# Mutating a minibinder against a Bacillales zinc-dependent hydrolase

The starting design was a 70-residue, three-helix minibinder against a Bacillales Zn-dependent hydrolase of the group that includes glyoxylase. All structures and outcomes here were computed, not measured, and real binding may differ.

Target: MNRSLFDLGDGIWMVDLMERGLSGRTGSYILPGEKNAVIETGGSLSLPQITAGIQEAGLSLEAIDYILLTHIHLDHAGGAGSLAAACPKAKVVVHPRGVRHLADPTRLVAGARAVYGDRLESLFGEVLPIPADRLIAADHGGTLDLGSRKLTFYHTPGHAKHHISIFDPVSRGVFTGDTTGIRYHRELTGLDRDYLFPTTTPVDFDPQATHESVALLRSLRPAKVFFGHFGATDAVDWVFDETERLVDAVVQLTEKVYRPDITLEEMARHLKSFALDDMKQTVGAPRSDVFLDDDMLLNAMGLLHWIGNR

Starting binder: SFLEILERIEKRLEKYLKEYGFDDELAKYFRKAFKDLKKDLKGLDSEEFQERFLEVAMIFLVQAIQDFMF

Backbone model:
């Protein structure tokens, strides 16, 4: 069954990108209308999911006008060049800090090659350049008029300095990328209520910036939040309250357990134990806990960098 | 071994940083990161855990490169 397209209401559809073969992990959003937009691309290995979703929404690839990115980490923007090549009239909208990188990814690709060696293409696919005349910088407070809706961009750092959130007045929803963390939903946890956890990766994590970004997003009075990882919720106060609470909690935990010789494995265990205890006290004990392992290890890497350099 | 893979990544990144003229701040960040990553990898009990650790570390390293470029 190809159920790659999920109706989220108000003319917004979601595609499950099947990141690293995982269902319910990372999404892309399709906004049909007078002008057609796609929000988030994942890596280029997710291109088949996105193009199938576009076609299932009744659109040709030639009809896509805009591709919007919340930030340039490869699991959100790595597929932007490939999607732009497949969608010949589309312009790519990204934070001003990301424009040069998307236009000329040579330095990024060389760095990723140094890390992944010959495995780069099999793990992430291609990172294709986007012609400079097809790139649009998303200024803070800037807008994009799709005819049927007018999107507004906000710079929302805390996860990444190159991060934007996107407000849609039709749904009264906000696409928050990773700034409001990861949504752990029933498919992952087996629980009726969602659990949220911050993404504290890697160099740019900034708890004060996260608080400022959440305050700005809250001031928009949205009715819905659309996550990069994964899907949507109308529990908006819950998203903002939990983001603030848990960022403070992981900072406090890090300060409590930190020693110069703490290991990443040790820090990840502290984070996972905290999250499981917090889930038990708030939403219930999950059916299994392996879904946390990679996220807590990556969060630990970011938190130990952050505390070692503050 | 996975430790040898991590050490090869370290050498390739050092060469990359010199070749592309990145400043000393990024080089210092990675020097510390690799010291920590190697210590942690040596402490893991199984090849399966070592492989998983290395895969997450590679994600971390690429994201760090991206964040520093801006």
């Amino acid at each position: 069954m190809n159920r790659s397209l999920f109706d989220l209401g108000d003319g917004i559809w979601m595609v499950d990108l099947m990141e690293r073969g995982l269902s319910g992990r990372t999404g892309s959003y399709i906004l049909p209308g007078e002008k057609n937009a796609v929000i988030e691309t994942g890596g280029s290995l997710s291109l088949p999911q996105i193009t199938a979703g576009i076609q299932e929404a009744g659109l040709s690839l030639e009809a896509i006008d805009y591709i919007l990115l919340t930030h340039i980490h490869l699991d959100h923007a790595g597929g932007a060049g490939s999607l732009a090549a497949a969608c010949p009239k589309a312009k790519v909208v990204v934070h001003p800090r990301g424009v040069r990188h998307l236009a000329d990814p040579t330095r990024l690709v060389a760095g990723a090659r140094a890390v992944y060696g010959d495995r780069l293409e099999s793990l992430f696919g291609e990172v294709l350049p986007i012609p400079a005349d097809r790139l649009i910088a998303a200024d803070h407070g800037g807008t994009l008029d799709l005819g049927s809706r007018k999107l507004t961009f906000y710079h929302t750092p805390g996860h990444a300095k190159h991060h934007i959130s996107i407000f849609d007045p039709v749904s009264r929803g906000v696409f928050t990328g990773d700034t409001t963390g990861i949504r752990y939903h029933r498919e992952l946890t087996g629980l009726d209520r969602d659990y949220l956890f911050p993404t504290t990766t890697p160099v740019d994590f900034d708890p004060q910036a996260t608080h400022e970004s959440v305050a700005l997003l809250r001031s928009l009075r949205p009715a819905k939040v659309f996550f990069g990882h994964f899907g949507a919720t109308d529990a908006v106060d819950w998203v903002f309250d939990e983001t603030e609470r848990l960022v403070d909690a992981v900072v406090q935990l890090t300060e409590k357990v930190y020693r110069p010789d703490i290991t990443l494995e040790e820090m990840a265990r502290h984070l996972k134990s905290f999250a499981l205890d917090d889930m038990k006290q708030t939403v219930g004990a999950p059916r299994s806990d392996v879904f946390l392992d990679d996220d807590m290890l990556l969060n630990a890497m970011g938190l130990l960098h952050w505390i070692g350099n503050r | 071994s996975f430790l040898e893979i991590l050490e090869r990544i370290e050498k390739r990144l050092e060469k990359y940083l010199k070749e592309y003229g990145f400043d000393d701040e990024l080089a210092k960040y990675f020097r510390k990161a690799f010291k920590d990553l190697k210590k942690d990898l040596k402490g893991l009990d199984s090849e399966e855990f070592q492989e998983r650790f290395l895969e997450v570390a590679m994600i971390f390293l690429v994201q760090a490169i991206q964040d520093f470029m801006f």

Helix 3 formed most of the interface. Its middle rested on the target's L297, L298 and M301, while its end reached H73, H101 and H162. Helix 1 lay along target residues R107 to V115, and helix 2 touched L264 and H305.

## 1. A57T + F60M + M69F + F70L

This binder was predicted to bind about as strongly as the starting design. M60 kept the phenylalanine's contacts and added the target's L298, while T57 remained peripheral. F69 lost the target's H101 and L108, and L70 kept its backbone hydrogen bond to R97 with less packing. The mutations were not kept.

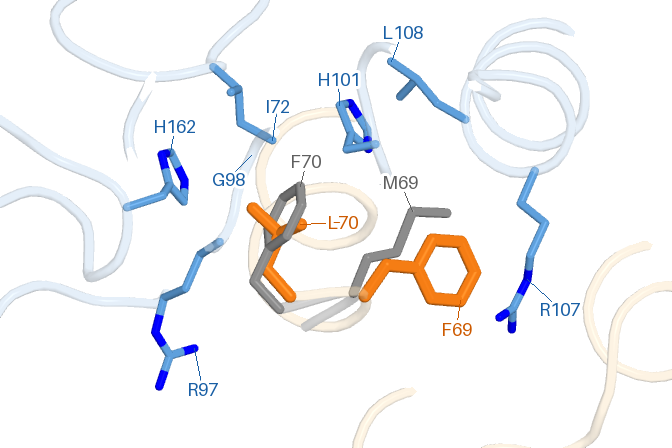
F70L and M69F near the target's R97, H101 and R107, with old side chains gray, new ones orange and target residues blue. The close-ups each come from a single predicted structure, whose polar contacts are dashed; a bond that most other predictions lack is treated as absent in the text.

## 2. D67N + M69L + F70A

Compared with the start, this set was predicted to enhance affinity. The binder's D67 had sat close to the target's D204, another negative charge. N67 kept the hydrogen bonds to target H73 and H162, plausibly without that repulsion. L69 added backbone hydrogen bonds to the target's R100 and H101, while A70 gave up packing but still bonded to R97. No single mutation could be credited, and all three went forward as the best design so far.

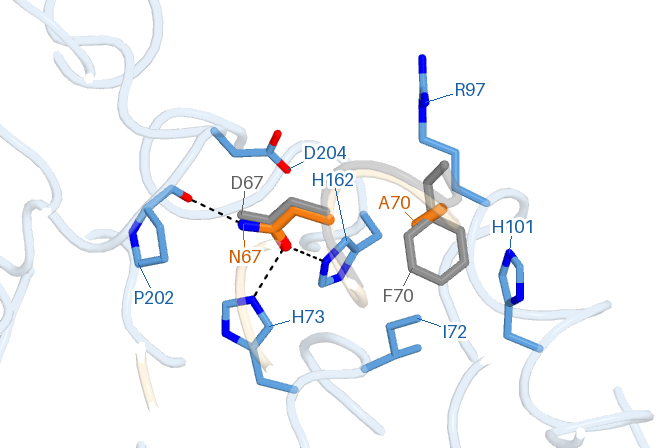
D67N and F70A near the target's H73, R97, H162 and D204.

## 3. I9A + F53L + F60Y + I65V

My read on this prediction: probably a large loss in affinity. L53 no longer reached the target's L264 or M301, and V65 only grazed G111, although A9 still touched V115. Y60 gained a hydrogen bond to the target's M301 backbone. Shortening several hydrophobic side chains at once may have loosened the fit.

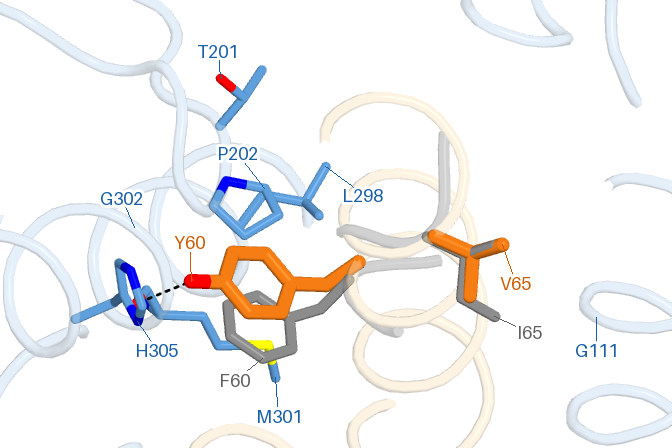
F60Y and I65V near the target's G111, P202 and M301.

## 4. L61V + N67H + L69I

These mutations seemed to diminish predicted affinity sharply. H67 bonded to the target's D204 but lost asparagine's hydrogen bonds to H73 and H162. I69 lost hold of target H101, and the binder's A70 came away from R97 and H162. V61 still met target V115, so I suspect the damage lay at the end of helix 3.

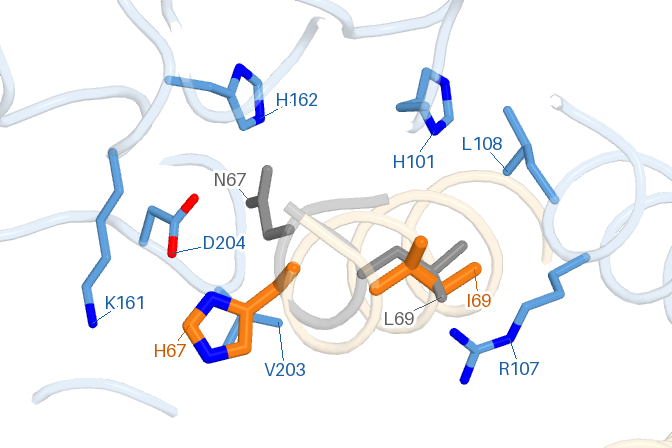
N67H and L69I near the target's H101, H162 and D204.

## 5. V62L + Q63L + A70E

In the model, these changes left the binder far worse at binding. L62 traded the target's V115 for F124, and L63 added packing against T201. E70 formed salt bridges with target R97 and K161 but sat near D204, while the binder's E55 lost its salt bridge to R119. Charge repulsion, or leucine replacing a polar residue beside target H73, could have been responsible.

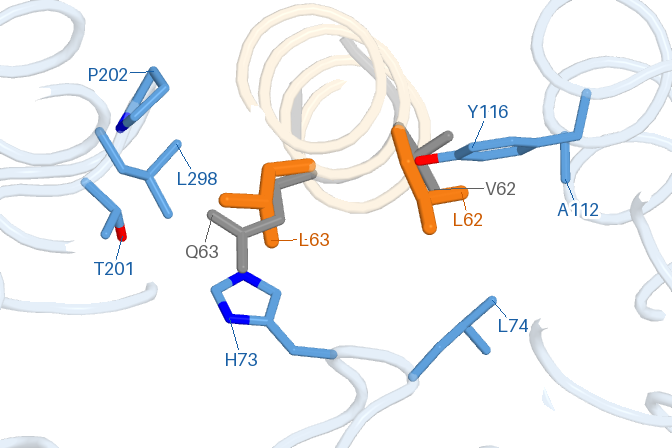
V62L and Q63L near the target's H73, L74, Y116 and P202.

## 6. E55D + A57V + F60R + L69M

In a word, the prediction was neutral. D55 kept the salt bridge to the target's R119, V57 settled against L297 and M301, and M69 matched leucine's contacts. R60 preserved the packing on target P202, L298 and M301, and hydrogen-bonded to T199. Its long, flexible chain apparently stood in for the ring, but the set was not kept.

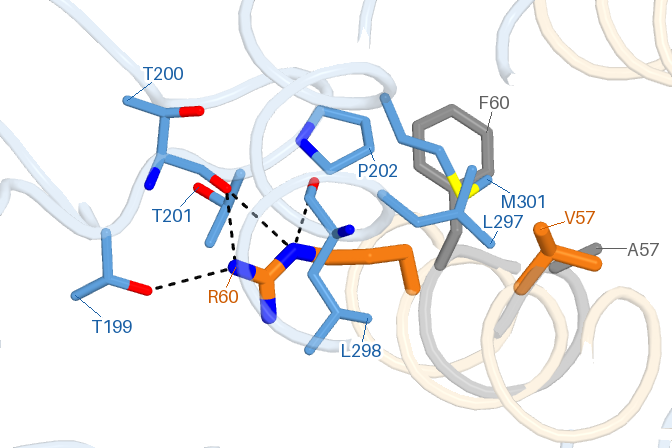
F60R and A57V near the target's T199, P202, L297 and M301.

## 7. I9V + Y20F + A57S

This binder was expected to bind about as strongly as the best design so far, which stayed in place. V9 still met the target's V115, and S57 remained marginal. F20 kept tyrosine's contacts with target R107 and A110 and added T106, suggesting that the hydroxyl was dispensable.

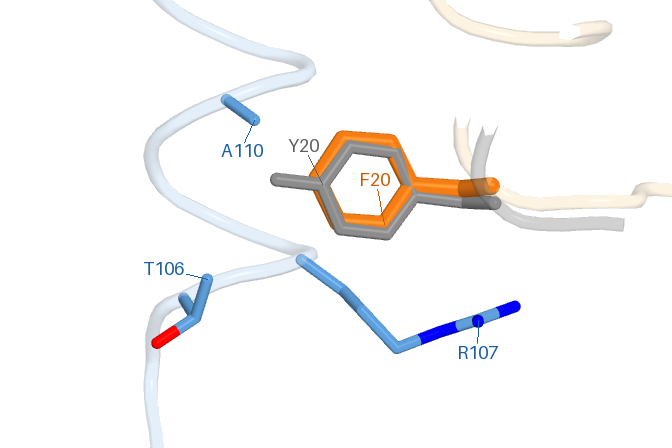
Y20F near the target's T106, R107 and A110.

## 8. D23S + Y29F + E48K

This combination was predicted to preserve affinity. Binder positions 23 and 48 had no lasting target contact before or after. F29 lay against the target's V203 and H305 just as tyrosine had, so the ring appeared sufficient. Nothing was carried forward.

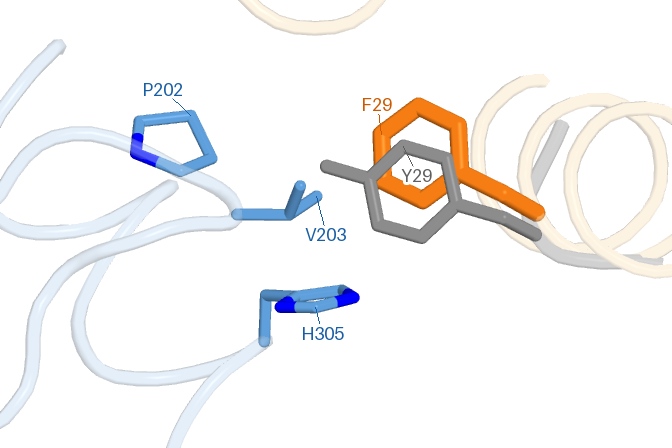
Y29F near the target's V203 and H305.

## 9. Y20D + M58I + F60Y + Q66S

Here the model pointed to a steep loss in affinity. D20 abandoned the target's R107 and A110, and S66 was too short to maintain glutamine's hydrogen bond to the I72 backbone or its packing against H73 and L108. I58 and Y60 kept their predecessors' contacts. The lost reach at 20 and 66 was a plausible cause, though Y60 had now appeared in two much weaker predictions.

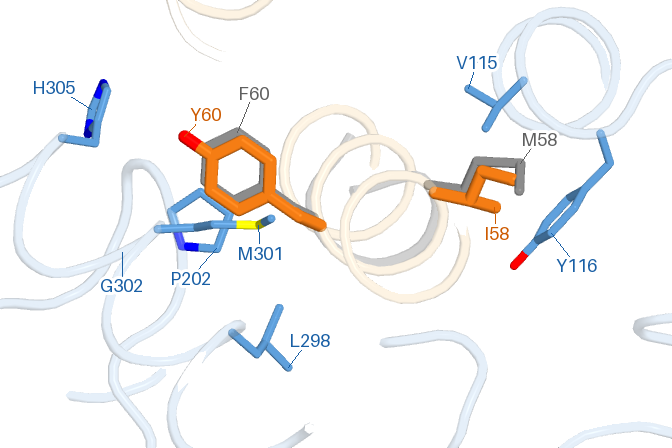
F60Y and M58I near the target's V115, Y116, P202 and M301.

## 10. I9E + F60W + I65T + Q66T

These changes seemed to cut predicted affinity severely. E9 and T65 replaced hydrophobic side chains with polar ones and only brushed the target's V115 and G111, respectively. The binder's Y16 also lost target R107. T66 kept its packing but lost the hydrogen bond to target I72, while W60 reached nothing new. A weaker grip along the target's R107 to V115 stretch may have contributed.

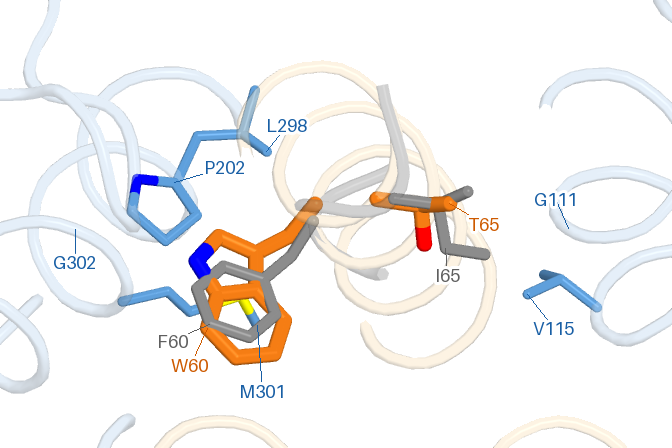
F60W and I65T near the target's G111, P202 and M301.

## 11. L13V + Y20F + V62L + Q66E

In the model, this set made the binder better at binding. V13 settled against the target's A114, and F20 added T106. L62 again traded target V115 for F124, possibly filling that hydrophobic patch better. E66 kept glutamine's length and packing but hydrogen-bonded to the backbone of target L74 instead of I72.

Y20F had been part of a neutral set and V62L part of a much weaker one, so neither guaranteed a gain. All four mutations went forward in the new best design so far.

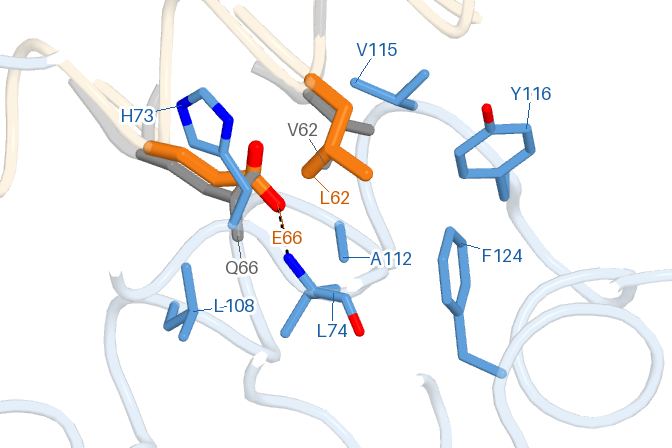
V62L and Q66E near the target's H73, L74, L108 and F124.

## 12. L6F + I9V + E14M + M58L

The one-word summary of this prediction was neutral. Binder positions 6 and 14 stayed off the interface. V9 still touched the target's V115, and L58 kept V115 and Y116, as might be expected of conservative hydrophobic swaps. None was kept.

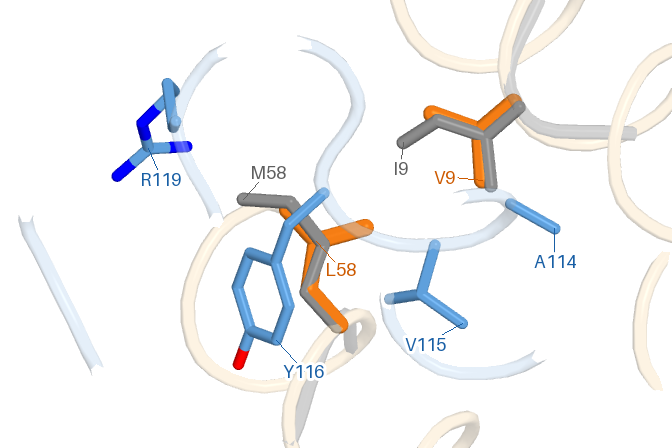
M58L and I9V near the target's V115 and Y116.

## 13. S1G + G21E + Q63R

This binder was computed to bind about as strongly as the best design so far. Binder positions 1 and 21 made no persistent target contact. R63 kept the target's P202, added H73 and formed a salt bridge with D75. The contacts did not explain why this brought no gain, and the mutations were dropped.

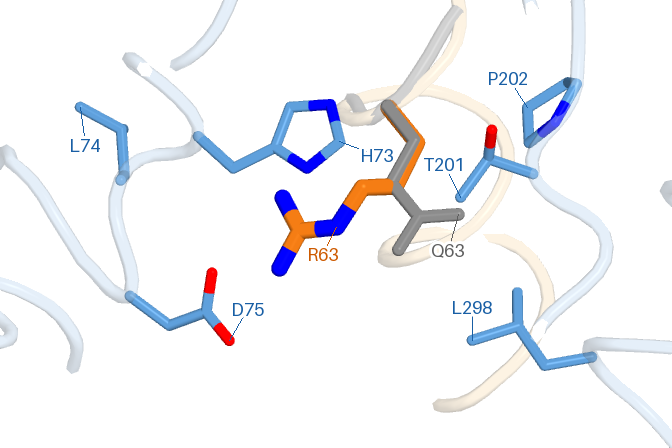
Q63R near the target's H73, D75 and P202.

## 14. Y29H + E55Y + V56W + N67D

This set was predicted to reduce affinity greatly. H29 lost the target's V203, and Y55 exchanged the R119 salt bridge for contact with the target's R20. Bulky W56 bonded to target D294 but lost M301, as did the binder's L37 and A57. D67 restored the negative charge beside target D204, consistent with the repulsion proposed for design 2, though not isolating it.

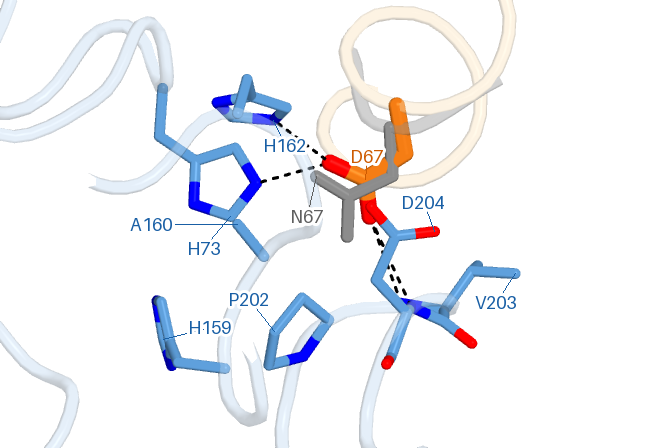
N67D near the target's H73, H162 and D204.

## What this target wants

Design 11 was the best overall, with a confidently modelled interface and much stronger predicted binding than the start. It carried L13V + Y20F + V62L + Q66E + D67N + M69L + F70A.

Final binder: SFLEILERIEKRVEKYLKEFGFDDELAKYFRKAFKDLKKDLKGLDSEEFQERFLEVAMIFLLQAIENFLA

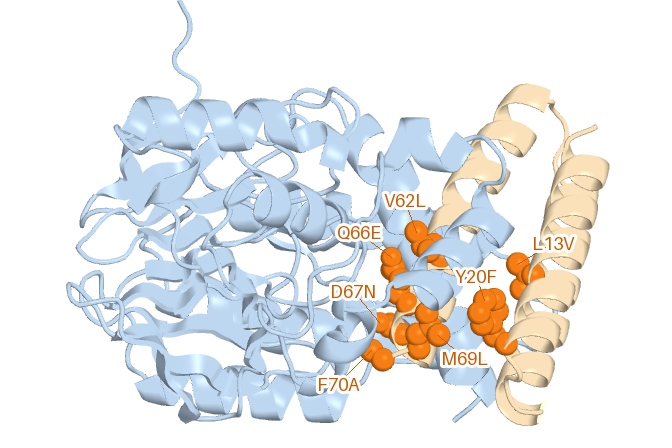
The final complex, with the target pale blue, the binder pale orange and side chains that differ from the start as orange spheres.

Because mutations came in groups, these preferences are inferences. At the end of helix 3, the predictions favored glutamate or glutamine at 66, long enough to bond to the target backbone near H73, and neutral asparagine at 67, bonding to target H73 and H162. Leucine or methionine suited 69, against target H101, and alanine sufficed at 70.

Elsewhere they favored hydrophobic packing: binder F53, V56 and F60 on the target's L297 to M301 surface, and L62 beside Y116 and F124. Against the target's R107 to V115 stretch, they favored isoleucine or valine at binder position 9, isoleucine at 65 and an aromatic ring at 20. The binder's E55 supplied a salt bridge to target R119, which aspartate could also make.

The predictions argued against acidic side chains at 67 or 70 near target D204, histidine at 67, and shorter residues at 53, 65 or 66. Tryptophan at 56 and tyrosine or tryptophan at 60 appeared only in much weaker designs, whereas methionine and arginine were tolerated at 60.